# Fitting a helical minibinder to a gammaproteobacterial periplasmic protein

The site on this periplasmic protein from Gammaproteobacteria posed a problem of mixed chemistry. Small alanines and larger hydrophobic side chains lay among acids, lysines and an asparagine, so a binder had to cover nonpolar surface while leaving polar groups with either water or a partner.

Target sequence: MKSILLPPLFLLCSVAANAMDYKPVIQSLMNDVCSTSQNVSVCMYQFSAAVKAGKAIGENVELCKKVANEERAMLDCESSESSAQFVDALFDTNRKAVESVQ

Starting binder sequence: MEEAKEKLKKALRYILETDLSSEIALIYGKFAANRMDAIALKEARQNPEIGKAREESERLIQKAVESSGDPEAVRYYVREFARRLLAFLESQ

Folding the sequences together gives this model.
């Protein structure tokens, strides 16, 4: 009966967390980033622009999965895929930098 | 940034010159709109007309998305997006 004992509360919480609404997460991060800015409105604009760029990169990567290989050059799919890798690398670099200070 | 604009113009011309199904037209339209967003992130502060063109492009592509059950409407909105944005970019 391992399966009955193993859908415990934290496995169910994991599934619920994967369905979590990201609106409050993005809002909280924006507020944290911009709380010490000299111009909160400009900071919030720039933060949201960065989030919007990430959204566009992700959408383009998914669109590129739906087209034939000969159309990938027209859509510049390698650039979108490279940008997605850059976003991951940028996050990892900054995470490591923060961890090394703390 | 001129390279990004030239790639965008090429995609817009392809949309206008090719008889695309509504599904493929929407894919190209969304891609082109995302490329216009990237251009506007860099240039709209210096050129408010780029910001306006981005907003119009977003509106038209959203209309196409909302019309997903009507292939003729999807093709119409994507082509109208391409026509207006290409004309704007060529006027710059």
């Amino acid at each position: 009966m391992k399966s009955i004992l193993l859908p415990p509360l934290f496995l169910l919480c994991s599934v619920a967390a994967n369905a979590m609404d990201y609106k409050p997460v993005i809002q909280s991060l924006m507020n944290d980033v911009c709380s010490t800015s000299q111009n909160v409105s400009v900071c919030m604009y720039q933060f949201s622009a960065a989030v919007k760029a990430g959204k566009a990169i992700g959408e383009n990567v998914e669109l590129c999965k739906k087209v034939a290989n000969e159309e990938r050059a027209m859509l510049d799919c390698e650039s979108s895929e490279s940008s997605a890798q850059f976003v991951d690398a940028l996050f990892d670099t900054n995470r490591k930098a923060v961890e090394s200070v703390q | 940034m001129e390279e990004a604009k030239e790639k965008l113009k090429k995609a817009l011309r392809y949309i206008l010159e090719t008889d695309l199904s509504s599904e493929i037209a929407l894919i190209y339209g969304k891609f082109a709109a995302n490329r216009m967003d990237a251009i506007a992130l860099k240039e709209a502060r210096q050129n408010p007309e780029i910001g306006k063109a981005r907003e119009e492009s977003e509106r038209l592509i959203q209309k196409a998305v909302e019309s997903s059950g009507d292939p003729e409407a999807v093709r119409y909105y994507v082509r109208e997006f391409a026509r207006r944005l290409l004309a704007f970019l060529e006027s710059q």

The 92-residue binder faced the target mainly through helix 2, which ran from target Ala49 past Asn60 and Leu63 to a loop carrying Asp76. All structures and changes in binding came from computation, with none measured in an experiment. Each mutant was made from, and compared with, the working design, meaning the best one up to that point.

## Asn34Tyr

Asn34Tyr was expected to hurt binding. In the middle of binder helix 2, the asparagine had rested against target Ala56 and hydrogen-bonded to Glu59 and Asn60. The mutant could not be placed reliably on the target, perhaps because a bulky ring did not fit where the compact amide had.

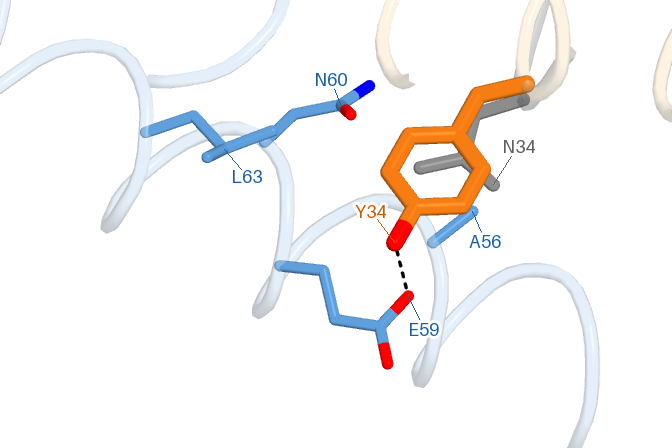
Binder Asn34Tyr beside target Ala56, Glu59, Asn60 and Leu63, with the old side chain gray, the new one orange and target residues blue. Only one of the repeated predictions is pictured each time, with dashes for its possible hydrogen bonds; a bond that most other predictions lack is treated as absent in the text.

## Lys7His/Tyr28Phe

The pair Lys7His/Tyr28Phe was expected to make little difference. Histidine on binder helix 1 gave up the lysine's salt bridge to target Asp76, while phenylalanine on helix 2 kept the packing against Met74 and Leu75 and added Glu71. A new hydrogen bond from binder Arg35 to the target Leu75 backbone may have offset the loss.

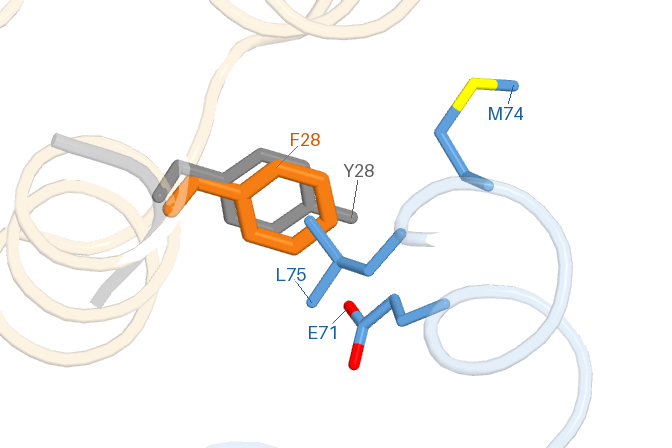
Binder Tyr28Phe with target Glu71, Met74 and Leu75.

## Lys10Arg/Ser21Asp

Predicted binding stayed about level with Lys10Arg/Ser21Asp. Arginine on binder helix 1 reached target Met74, where lysine had made no lasting contact, and loop position 21 engaged the target in neither form. An added contact did not guarantee a better design.

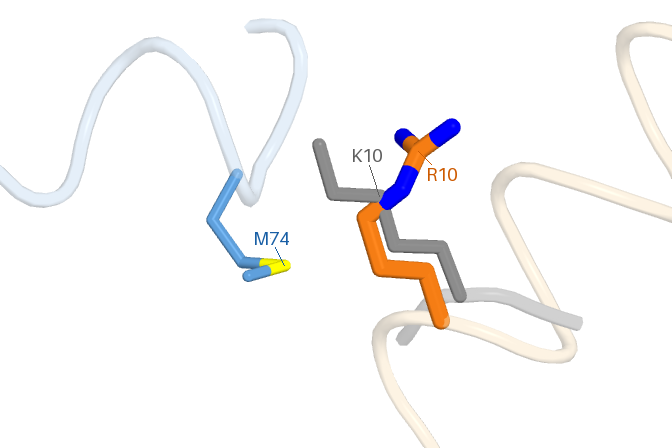
Binder Lys10Arg near target Met74.

## Lys10Ile

Lys10Ile was expected neither to help nor to hurt. Like the lysine, isoleucine found no stable partner on the target, which probably explained the tolerance. Elsewhere, binder Tyr28 gained a hydrogen bond to target Glu71 and binder Leu41 met target Ala53, without evident benefit.

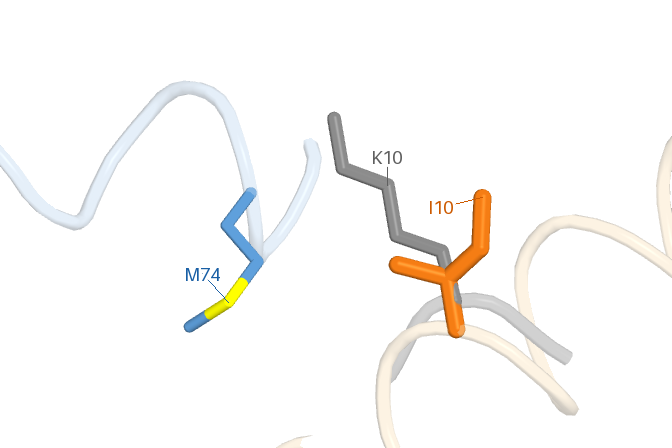
Binder Lys10Ile shown with target Met74.

## Arg35Lys/Ala44Glu

Arg35Lys/Ala44Glu was expected to help, and it became the working design. On binder helix 2, lysine preserved the arginine's salt bridge with target Asp76, while glutamate hydrogen-bonded to target Tyr45, which alanine had not engaged. Binder Asn34 also settled against target Asn60. A carboxylate is a good partner for a tyrosine hydroxyl and offered a plausible explanation, although the replacements were not tested separately.

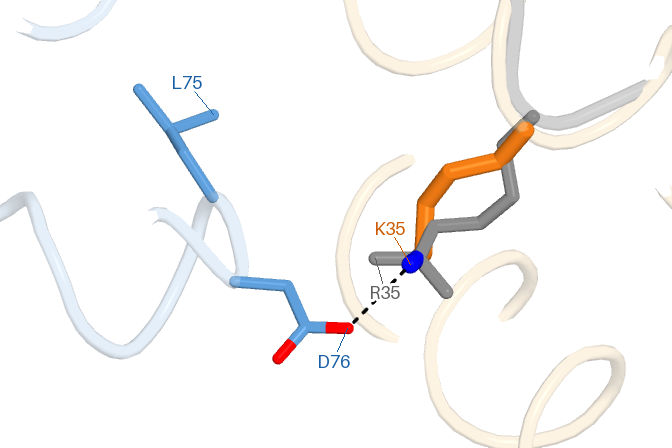
Binder Arg35Lys beside target Leu75 and Asp76.

## Leu41Phe

No appreciable change was expected from Leu41Phe. The ring on binder helix 2 kept the leucine's contact with target Ala49 and extended to Lys52, but binder Asp37 lost its salt bridge to that lysine. The gain and loss may have cancelled.

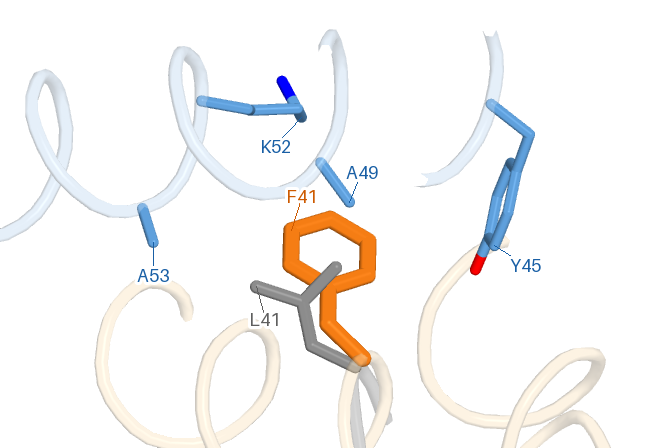
Binder Leu41Phe among target Tyr45, Ala49, Lys52 and Ala53.

## Arg45Ile

Arg45Ile left predicted binding much as it was. On binder helix 2, both side chains lay against target Tyr45, suggesting that this contact relied more on hydrocarbon surface than on positive charge.

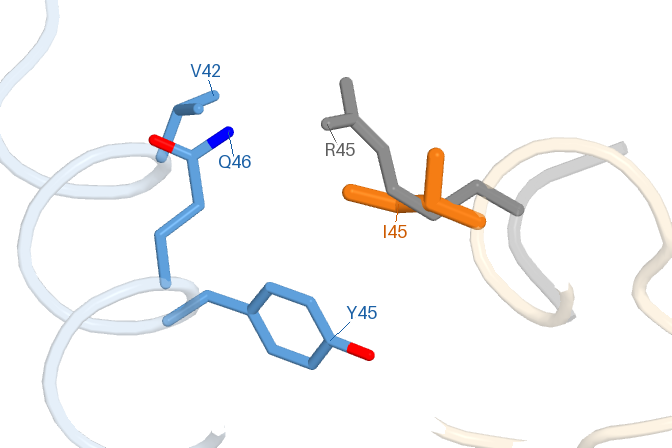
Binder Arg45Ile with target Val42, Tyr45 and Gln46.

## Lys10Ile/Leu41Met

Together, Lys10Ile/Leu41Met was expected to hurt. In the working design, binder Lys10 now touched target Met74 and binder Leu41 covered target Ala49, but the mutant gave no trustworthy bound arrangement for comparison. The flexible methionine was a possible cause, though the earlier tolerance of Lys10Ile had come in a design where that lysine lacked a contact.

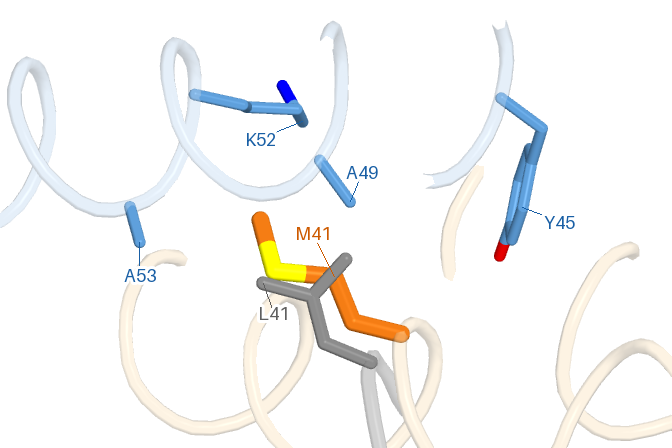
Binder Leu41Met near target Tyr45, Ala49, Lys52 and Ala53.

## Ala38Leu

Ala38Leu was expected to help greatly and was carried forward. Alanine on binder helix 2 had made no consistent contact, whereas leucine nestled against target Ala53, Ala56 and Ile57. Binder Leu41 also gained contact with target Lys52. Alanines on a helix leave room for an incoming side chain, so the leucine probably filled a hollow and shielded nonpolar surface from water. As the only replacement, it could be credited with the gain.

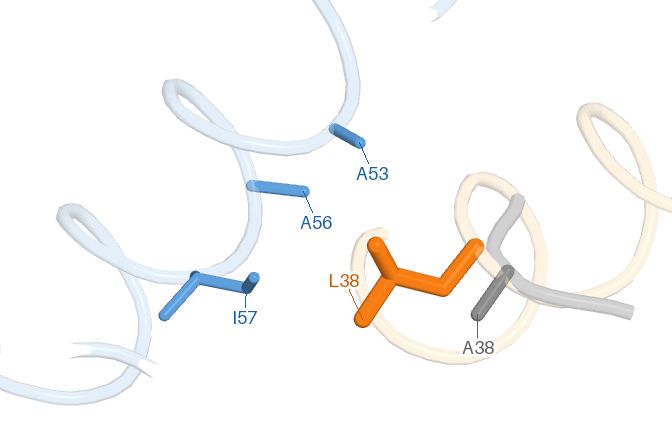
Binder Ala38Leu with target Ala53, Ala56 and Ile57.

## Lys35Asn/Glu44Ala

The mutant Lys35Asn/Glu44Ala was expected to hurt binding. Binder position 35 traded its salt bridge with target Asp76 for a hydrogen bond to Asn60, and position 44 lost its bond to target Tyr45. Both side chains became shorter and neutral, and either change could have been responsible.

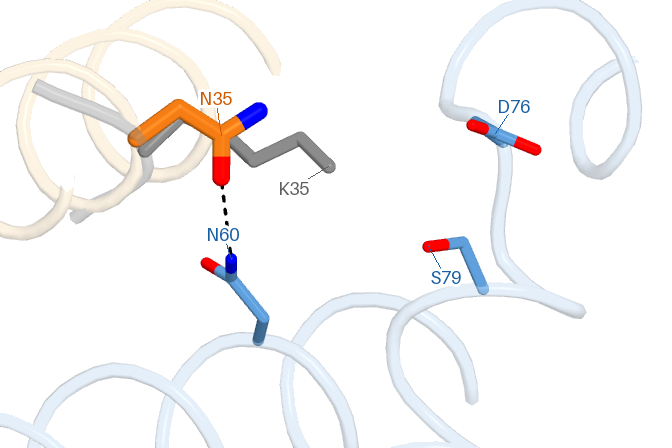
Binder Lys35Asn beside target Asn60, Asp76 and Ser79.

## Lys30Tyr

Lys30Tyr was expected to hurt badly. Lysine on binder helix 2 had lain along target Leu63. Tyrosine kept that contact and added Glu59, and binder Tyr28 gained a hydrogen bond to target Glu71, so the contacts did not explain the result. Removing a positive charge near the acidic Glu59 was one possible cost.

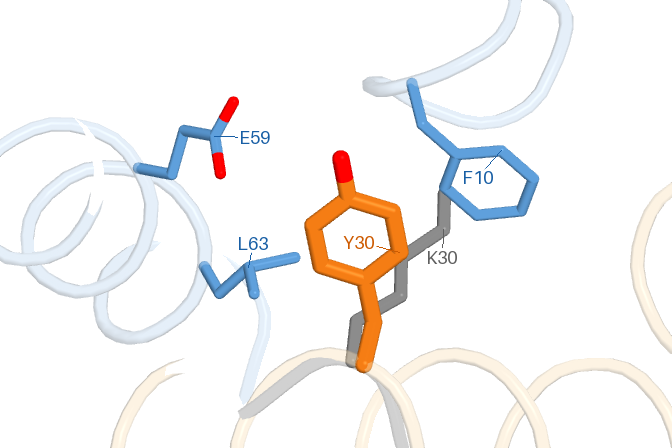
Binder Lys30Tyr with target Phe10, Glu59 and Leu63.

## Lys7Asn/Ile27Met

Weaker binding was predicted for Lys7Asn/Ile27Met. Asparagine lost the salt bridge to target Asp76 and only grazed that region. Methionine on binder helix 2 retained target Leu63 and reached Lys66, but binder Lys30 came off Leu63. New hydrogen bonds from binder Tyr14 and Tyr28 to target Glu71 apparently did not compensate.

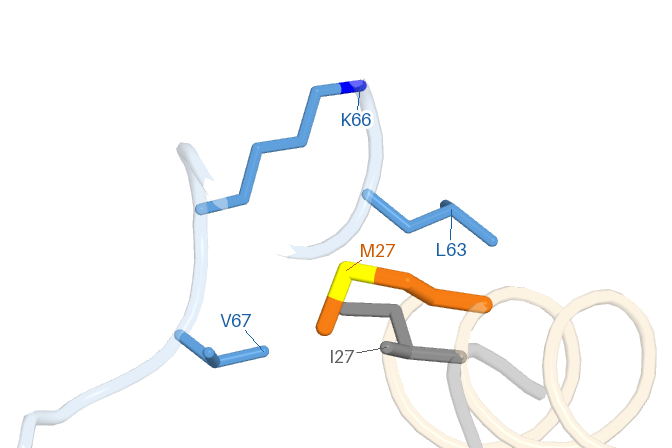
Binder Ile27Met near target Leu63, Lys66 and Val67.

## Lys7Gln/Phe31Ala

Lys7Gln/Phe31Ala was expected to help, and both replacements entered the working design. Glutamine surrendered the salt bridge to target Asp76 and merely brushed Ala73. On binder helix 2, phenylalanine had pressed against target Asn60 and Leu75; alanine still touched Leu75, and a backbone hydrogen bond now linked it to Asn60. Binder Ile27 also reached target Lys66. Removing the ring may have let the helix seat better, though neither replacement was isolated.

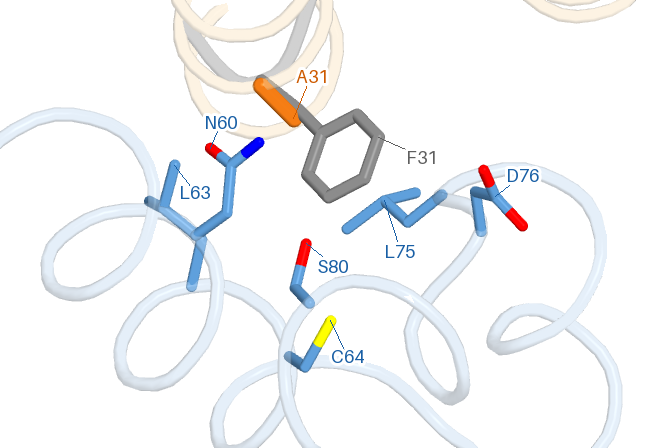
Binder Phe31Ala among target residues including Asn60, Leu63, Leu75 and Asp76.

## Ile27Glu/Arg45Val

Ile27Glu/Arg45Val was expected to hurt severely. Binder Ile27 had covered target Leu63 and Lys66, and binder Arg45 had leaned on target Tyr45; the mutant yielded no dependable complex. Since position 45 had tolerated isoleucine, a close relative of valine, the likelier problem was a carboxylate placed against the target's leucine.

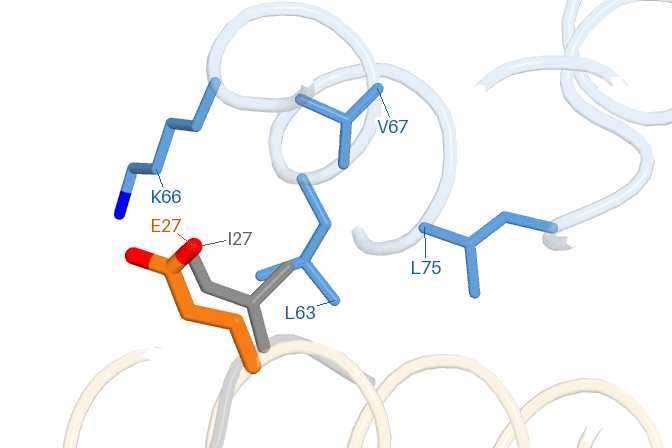
Binder Ile27Glu with target Leu63, Lys66, Val67 and Leu75.

## Gln7Met/Glu44Lys

A large loss of binding was expected from Gln7Met/Glu44Lys. Methionine, like glutamine, only skimmed the target, while lysine lost the glutamate's hydrogen bond to target Tyr45. Binder Lys10, Arg45 and Glu58 also parted from target Met74, Tyr45 and Lys52, respectively. Lysine's charged amine cannot accept a hydrogen bond, so the charge reversal may have unsettled this end of the interface.

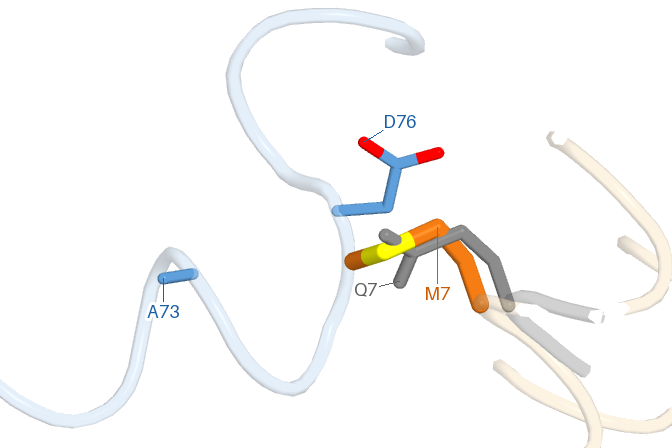
Binder Gln7Met beside target Ala73 and Asp76.

## Tyr14Val/Ile27Asn

Tyr14Val/Ile27Asn was expected to hurt considerably. Valine on binder helix 1 still met target Met74, and asparagine touched Leu63 and Val67 instead of Leu63 and Lys66. Binder Lys10 and Lys30 lost their packing, and the backbone hydrogen bond between binder Ala31 and target Asn60 disappeared. Both replacements offered less nonpolar surface, which probably loosened the fit.

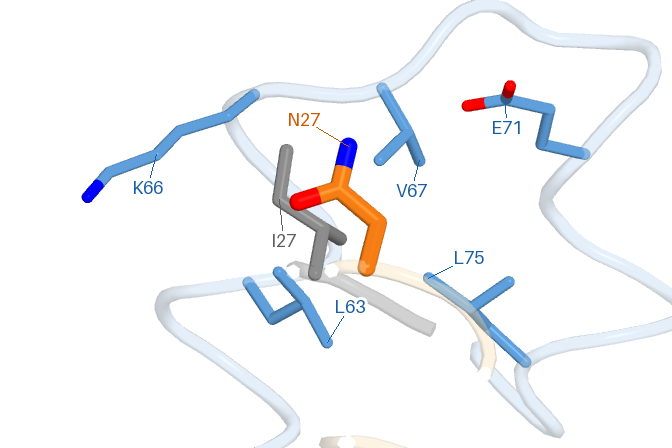
Binder Ile27Asn among target Leu63, Lys66, Val67, Glu71 and Leu75.

## Ile24Lys/Lys35Arg

The combination Ile24Lys/Lys35Arg was expected to help and became the working design. Lysine on binder helix 2 formed a salt bridge with target Glu71, where isoleucine had lacked a partner. The restored Arg35 lay against target Asp76 and hydrogen-bonded to the Met74 backbone, in place of the lysine's salt bridge. Binder Tyr28 bonded to target Glu71, and binder Glu44 and Arg45 gained packing on target Tyr45 and Val42, although binder Asp37 lost its bridge to target Lys52. The new charge pair plausibly contributed, but its share was unknown.

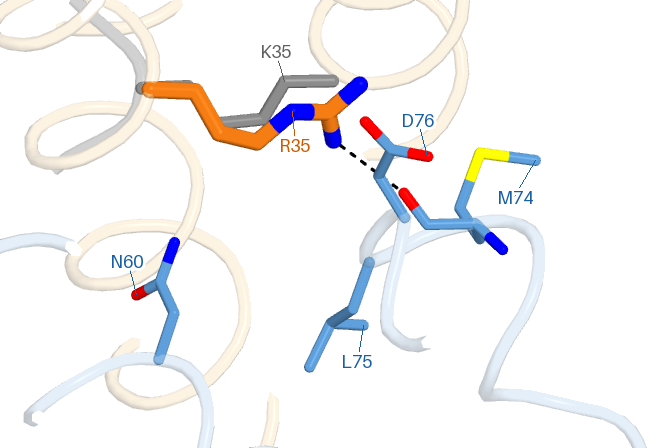
Binder Lys35Arg with target Asn60, Met74, Leu75 and Asp76.

## Ile27Gln/Arg35Gly

Ile27Gln/Arg35Gly was expected to hurt sharply. Glutamine kept target Leu63 and hydrogen-bonded to its backbone but lost Lys66, while glycine abandoned the arginine's contacts with target Met74 and Asp76. Despite some gains elsewhere, binder Tyr28, Lys30 and Ala31 came away from target Met74, Leu63 and Leu75, respectively. Glycine's flexibility may also have weakened helix 2.

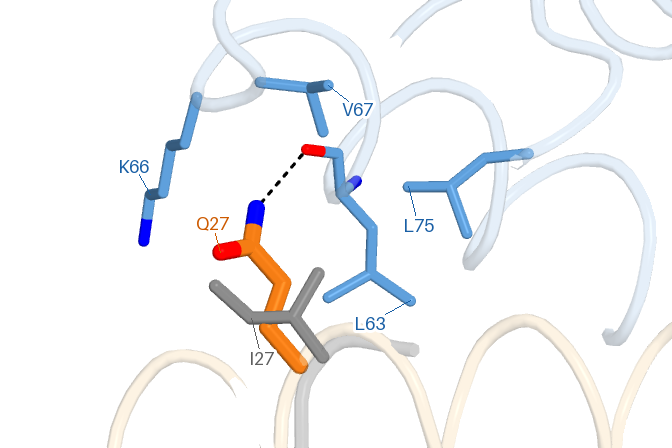
Binder Ile27Gln near target Leu63, Lys66, Val67 and Leu75.

## The resulting design

The best design overall was the Ile24Lys/Lys35Arg mutant, which differed from the start by Lys7Gln/Ile24Lys/Phe31Ala/Ala38Leu/Ala44Glu. It was expected to bind far better than the starting design, and its interface was modelled with confidence.

Its sequence: MEEAKEQLKKALRYILETDLSSEKALIYGKAAANRMDLIALKEERQNPEIGKAREESERLIQKAVESSGDPEAVRYYVREFARRLLAFLESQ

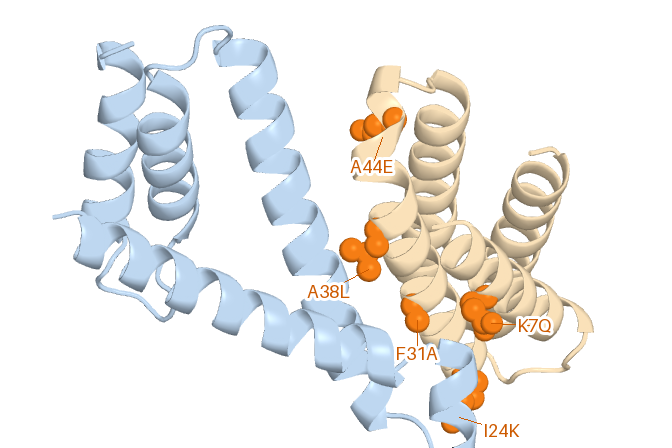
The whole complex, with the target pale blue, the binder pale orange and side chains that differ from the start as orange spheres.

## What the predictions favored

Binder helix 2 carried most of the interface. The clearest preference was for leucine over alanine at position 38, against target Ala53, Ala56 and Ile57. Single replacements also favored a compact amide at 34, beside target Glu59 and Asn60, and lysine at 30, along target Leu63. Positions 41 and 45 were more permissive, accepting phenylalanine and isoleucine, respectively.

Paired replacements gave less certain guidance. They favored a branched hydrophobic side chain at binder position 27, a small residue at 31, lysine at 24 facing target Glu71, a long basic side chain at 35 near target Asp76, and glutamate at 44 for target Tyr45. The salt bridge from binder position 7 appeared dispensable.

The predictions argued against tyrosine at binder position 30 or 34 and, within paired mutants, against polar residues or methionine at 27, methionine at 41, short side chains at 35 and removal of the acid at 44.